Edits to a minibinder against the RWD domain of RNF25

The target was the RWD domain of mouse RNF25, an E3 ubiquitin-protein ligase. The site was a mostly helical surface, where hydrophobic side chains lay among several glutamates.

Target sequence: SEVEVLESIYLDELQVMKGNGRSPWEIFITLHPATAEVQDSQFVCFTLVLRIPVQYPHEVPQISIRNPRGLSDEQIHKISQALGHVAKEGLGTAMLYELIEKGKEILTDN

Starting minibinder, 83 residues: PSPAERARLQRAVVRAHVGGLRAALPEAGDLRSVRRALDEQRRRFVRFLIGSDFTAPEVRRLDAQYQAEERRLAREYRRRLAQ

In silico complex, binder last:
């Protein structure tokens, strides 16, 4: 399944948790810029939370940003909007990899 | 499929995607276009894994092999740009 593949490629970076009745699955992954080194990652990052509904991929996941560092409220809002757009464009398909990588891309292009 | 057939399939999968990776690298003279090509091929590989019946250990092994080849090609291209 998609989640099992993601666990295998992201390993310890990605955590899968049991959610509740509306969103039985939750994925947590802390994102850094793709070119980040240890020093650079200390300044810009956030945790992406994807709550996966029962009807996924025919319903988009709920997207939340937690523990942002080095990001303004405006930047956080723009990230949420961009990820929401990616999810809508991916409706009906496995989109979790695209969401994770888009988050990394946005941080890298900062 | 038997264990031998699965092993043969795994090797064929790696060869096919490594071949695609080499073919997708442009003759471009900058790292940005190389990164875009590598990212696109990576997405294709991950989508293939998602649609497959490979087990978690098999996926980890295939991905490790893919990443090793990706690193090798990135080093090769970086050397070309340093000329």
């Amino acid at each position: 399944s998609e989640v099992e593949v993601l666990e295998s490629i992201y390993l310890d970076e990605l955590q899968v948790m049991k959610g509740n009745g509306r969103s039985p699955w939750e994925i947590f992954i802390t994102l850094h810029p793709a070119t980040a080194e240890v020093q650079d990652s200390q300044f810009v990052c956030f945790t992406l939370v994807l709550r996966i509904p029962v009807q996924y991929p025919h319903e988009v996941p709920q997207i939340s940003i937690r523990n942002p560092r080095g990001l303004s409220d405006e930047q956080i809002h723009k990230i949420s909007q961009a990820l929401g757009h990616v999810a809508k464009e991916g409706l009906g398909t496995a989109m979790l990899y695209e969401l994770i990588e888009k988050g990394k891309e946005i941080l890298t292009d900062n | 499929p038997s264990p031998a057939e699965r092993a043969r399939l795994q090797r064929a999968v790696v060869r096919a995607h490594v071949g695609g990776l080499r073919a997708a690298l442009p003759e471009a003279g900058d790292l940005r276009s190389v990164r875009r090509a590598l990212d696109e091929q990576r997405r294709r590989f991950v989508r293939f894994l998602i649609g497959s019946d490979f087990t978690a250990p098999e996926v980890r092994r295939l991905d490790a092999q893919y990443q090793a080849e990706e690193r090798r090609l990135a080093r090769e291209y970086r050397r070309r740009l340093a000329q």

The binder's second and third helices met the site around target Val5, Ile9 and Tyr97. Residues below belong to the binder unless assigned to the target. All structures and effects on binding came from computation, not measurement. Each step edited the parent, the best design so far, and was compared with it.

Step 1 put histidine in place of both Arg43, which lay against target Tyr97, and Val59, which touched target Val5 and Ser8. The pair was predicted to weaken binding greatly and was dropped. The complex could not be modelled reliably, leaving no contacts to explain why.

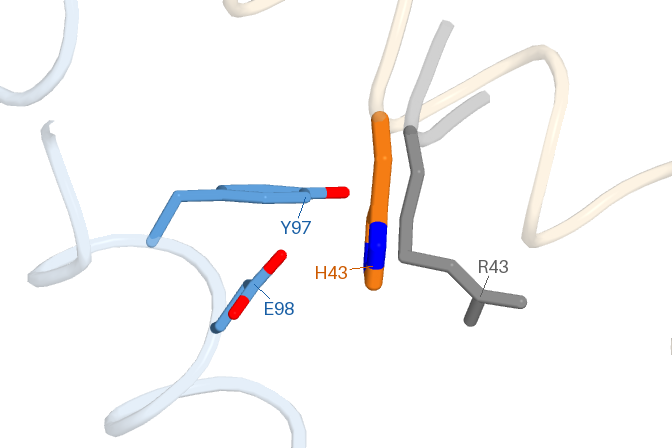
Histidine in place of Arg43 near target Tyr97 and Glu98, with the old side chain gray, the new one orange and target residues blue. The close-ups each come from a single predicted structure, whose polar contacts are dashed; the text counts only contacts that most of the models share.

Step 2 tried tyrosine in place of Arg43, beside target Tyr97, and histidine in place of Arg60, which touched target Ser8 and Leu11. The predicted effect was negative, and the parent stayed. Tyr43 hydrogen-bonded to target Glu98 and His60 to the backbone of target Ser8. These bonds may not have made up for Arg47 losing its salt bridge to target Glu98 and Asp63 leaving target Ile9.

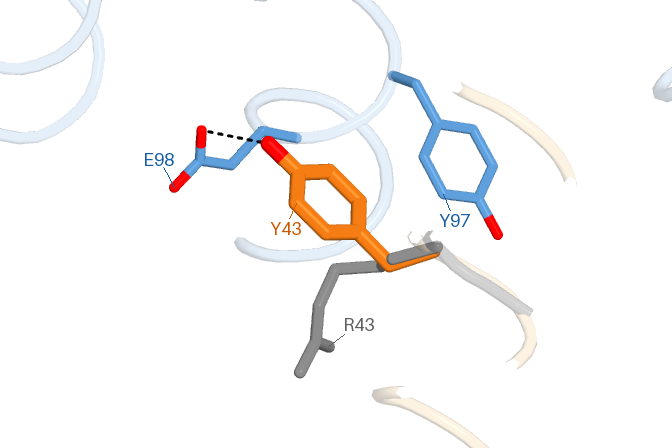
Tyrosine in place of Arg43, with target Tyr97 and Glu98.

Step 3 edited the third helix, with leucine in place of Val59, on target Val5 and Ser8, and alanine in place of Asp63, on target Ile9. This was computed to be favorable and became the parent. Leu59 covered target Glu4 and Val5, Ala63 met target Ser8, and Ile50 reached target Ala94. A larger hydrophobic side chain, removal of a carboxylate from a nonpolar contact, or both may have helped.

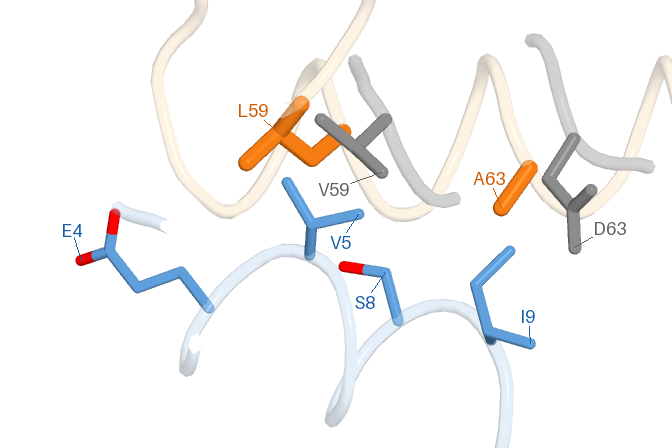
Leucine in place of Val59 and alanine in place of Asp63, with target Glu4, Val5, Ser8 and Ile9.

Step 4 introduced glutamate in place of Arg42, which grazed target Tyr97, and leucine in place of Glu69, which had no stable target contact. Expected to be a much weaker binder, the variant was discarded. Glu42 sat near target Glu101, suggesting charge repulsion, and Ile50 lost contact with target Glu2 and Ala94.

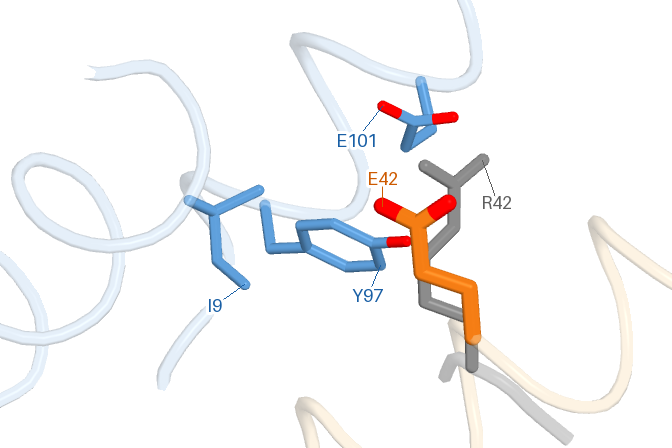
Glutamate in place of Arg42, with target Ile9, Tyr97 and Glu101.

Step 5 put glutamine in place of Arg47, salt-bridged to target Glu98, and alanine in place of Glu76, outside the interface. The edits were predicted to strengthen binding and were kept. Gln47 only brushed target Ala94 and Glu98, while Arg35 gained a salt bridge to target Asp109. The original bridge was apparently dispensable, although the source of the gain was unclear.

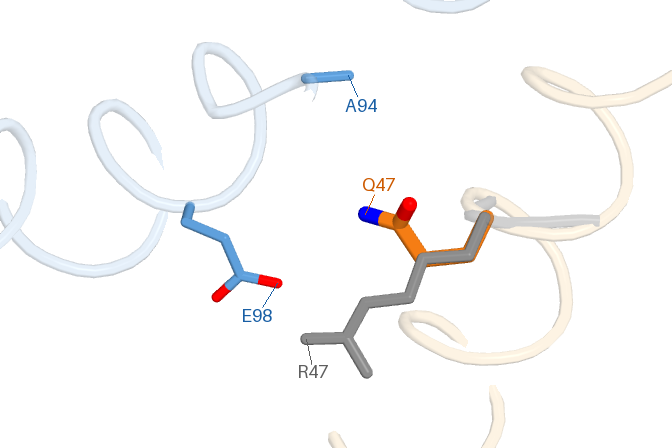
Glutamine in place of Arg47, with target Ala94 and Glu98.

Step 6 tested lysine in place of Arg42, then paired with target Glu101 and near target Lys104, and arginine in place of Gln47, which skimmed target Ala94 and Glu98. Predicted binding was essentially unchanged, so the parent remained. Lys42 lay against target Ile9 and Arg47 recovered its salt bridge, but Gln67 lost a hydrogen bond to the backbone of target Ile9. Gains and losses may have cancelled.

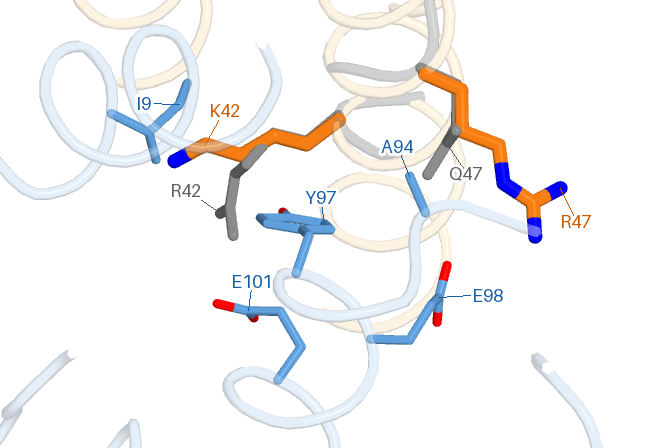
Lysine in place of Arg42 and arginine in place of Gln47, with target Ile9, Glu98 and Glu101.

Step 7 combined tryptophan in place of Gln47, loosely touching target Ala94 and Glu98, with valine in place of Ile50, which rested on target Glu2, Val5 and Ala94. The combination was computed to be unfavorable and was dropped. Trp47 hydrogen-bonded to target Glu98, but the shorter Val50 no longer reached target Ala94, a possible cause.

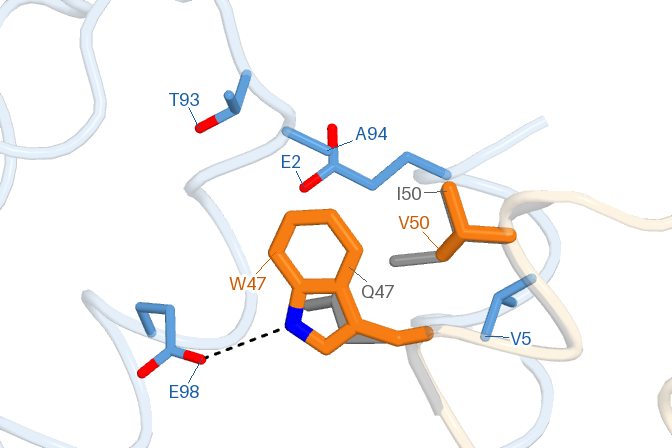
Tryptophan in place of Gln47 and valine in place of Ile50, with target Glu2, Val5, Ala94 and Glu98.

Step 8 put phenylalanine in place of Val46, seated on target Ile9 and Tyr97, and threonine in place of Ile50, on target Glu2, Val5 and Ala94. The predicted effect was strongly negative, and neither was kept. Phe46 spread onto target Glu2, Val5, Leu6 and Ala94, Thr50 retained only target Val5, and the binder shifted. The ring may have been too bulky for the original fit, and threonine too small and polar.

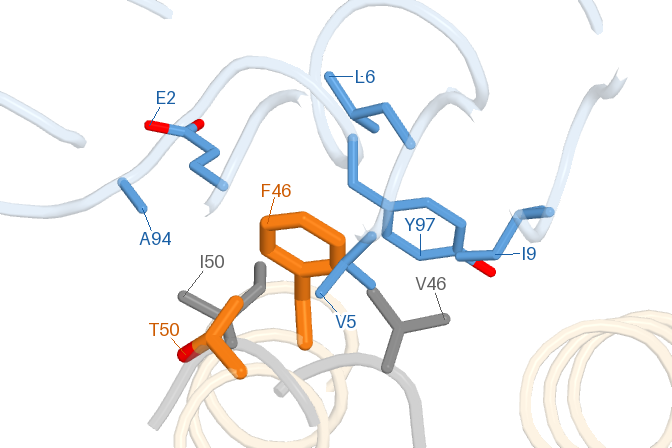
Phenylalanine in place of Val46 and threonine in place of Ile50, with target Val5, Leu6, Ile9 and Tyr97.

Step 9 tried glutamine in place of Leu62 and leucine in place of Tyr77, third-helix positions without lasting target contacts. The variant was expected to be a weaker binder and was set aside. Neither new residue engaged the target, yet Arg35 lost its salt bridge and Ile50 left target Ala94, suggesting an indirect effect.

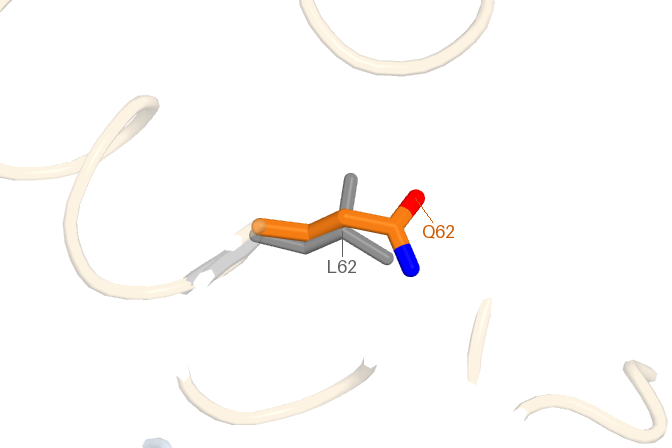
Glutamine in place of Leu62, with no target residue near enough to draw.

Step 10 paired phenylalanine in place of Val46, on target Ile9 and Tyr97, with leucine in place of Ala63, on target Ser8. This was computed to be highly unfavorable and was rejected. No reliable bound arrangement emerged. Crowding at position 46 would fit both this result and step 8, although phenylalanine was never tested alone.

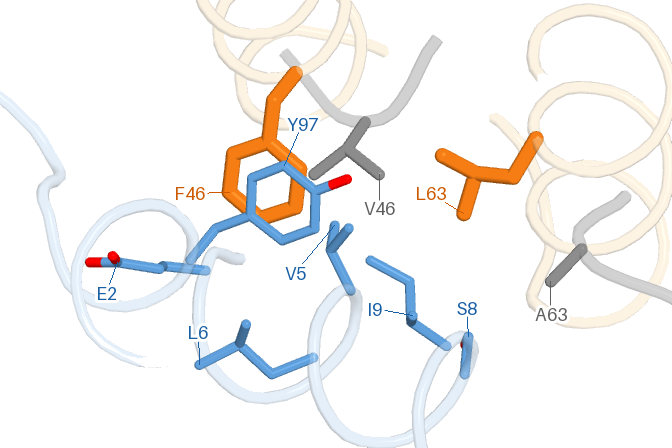
Phenylalanine in place of Val46 and leucine in place of Ala63, with target Ser8, Ile9 and Tyr97.

Step 11 used lysine in place of Arg42, near target Glu101 and Lys104, and glutamine in place of Leu62, outside the interface. The pair was predicted to strengthen binding slightly and was carried forward. Lys42 settled on target Ile9, giving up the salt bridge to target Glu101 but perhaps escaping repulsion from target Lys104. Both edits had appeared with other partners without benefit, so neither could be credited alone.

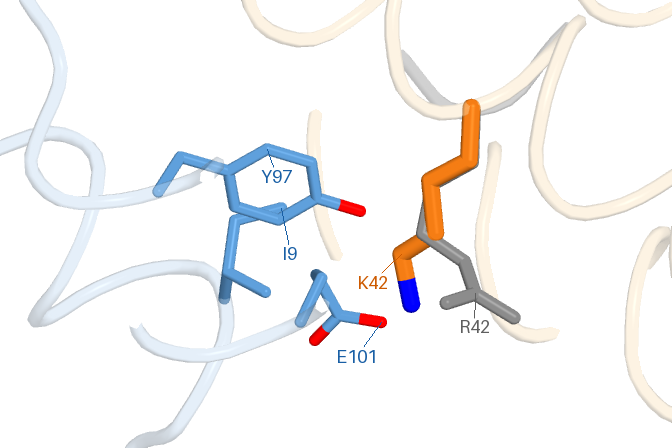
Lysine in place of Arg42, with target Ile9, Tyr97 and Glu101.

Step 12 introduced glutamate in place of Ala4, a first-helix residue off the interface, and glutamine in place of Lys42, on target Ile9. The predicted effect was negative, leaving the parent unchanged. Gln42 hydrogen-bonded to target Tyr97, while Arg43 stopped packing against target Glu98 and Ile50 against target Ala94. Both edits made the binder less positive, which may have suited this acidic site poorly.

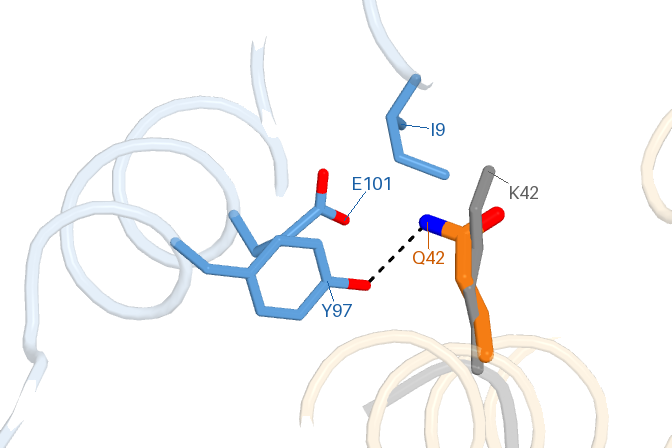
Glutamine in place of Lys42, with target Ile9, Tyr97 and Glu101.

Step 13 put phenylalanine in place of His17 and methionine in place of Gln62, neither in regular contact with the target. The computed effect was about neutral, and the parent was retained. Lys42 moved from target Ile9 to target Tyr97, and Arg32 paired with target Asp109. The new residues stayed off the interface, perhaps explaining the similar result.

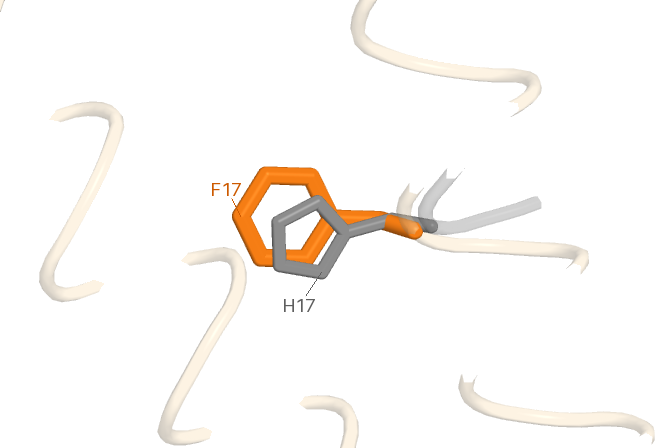
Phenylalanine in place of His17, with no target residue within drawing range.

Step 14 tested methionine in place of Lys42, on target Ile9, and glutamine in place of Glu70, which lacked a stable target contact. The edits were predicted to weaken binding and were dropped. Met42 touched target Ile9 and Tyr97, so added nonpolar contact may have been no substitute for a positive charge there.

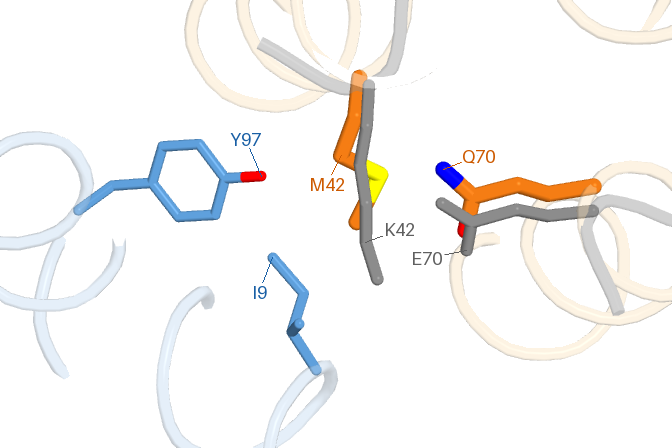
Methionine in place of Lys42 and glutamine in place of Glu70, with target Ile9 and Tyr97.

Step 15 tried isoleucine in place of Arg35, which grazed target Ala34 and Thr108, and serine in place of Ala56, which grazed target Glu4 and Ser8. The variant was expected to be a far weaker binder and was discarded. Neither new residue held a target contact. The binder shifted and Leu59 left target Glu4 and Val5, which probably contributed.

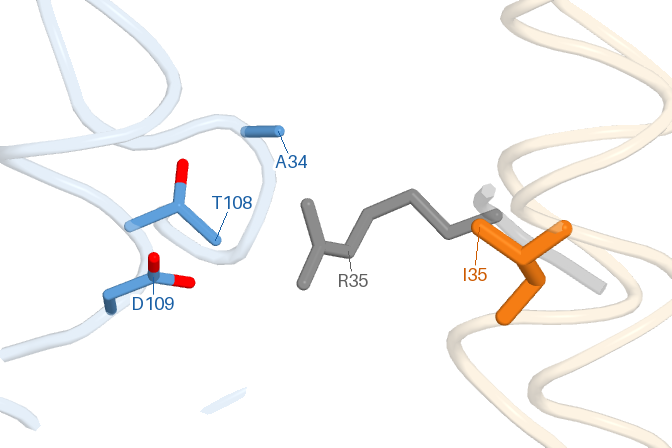
Isoleucine in place of Arg35, with target Ala34, Thr108 and Asp109.

The best design came from step 11 and carried Lys42, Gln47, Leu59, Gln62, Ala63 and Ala76. Its interface was modelled with confidence, and it was expected to be a much stronger binder than the starting design.

Final sequence: PSPAERARLQRAVVRAHVGGLRAALPEAGDLRSVRRALDEQKRRFVQFLIGSDFTAPELRRQAAQYQAEERRLARAYRRRLAQ

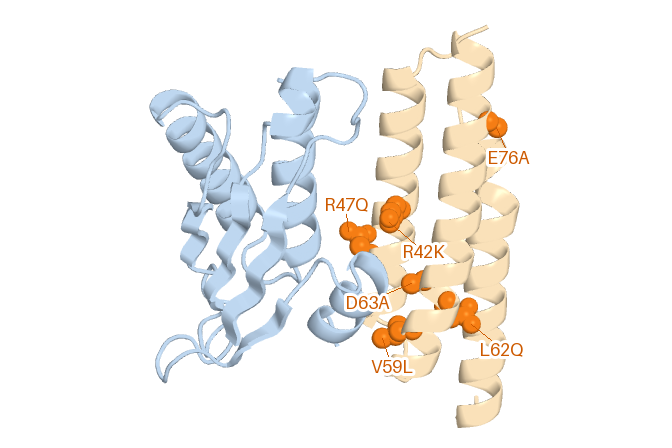
The final complex, with the target pale blue, the binder pale orange and side chains that differ from the start as orange spheres.

Overall, the predictions favored aliphatic side chains at Val46, Leu49, Ile50 and Leu59, covering target Val5, Ile9, Ala94 and Tyr97, with a small alanine at position 63. Around this core, Arg43 paired with target Glu98, while Arg60 and Gln67 hydrogen-bonded to target Ser8 and Ile9, respectively. Lysine or arginine was preferred at position 42, whereas position 47 needed no salt bridge. With the caveat that edits always came in pairs, the predictions argued against acidic or neutral residues at 42, aromatic rings at 43 or 46, and shorter side chains at 50.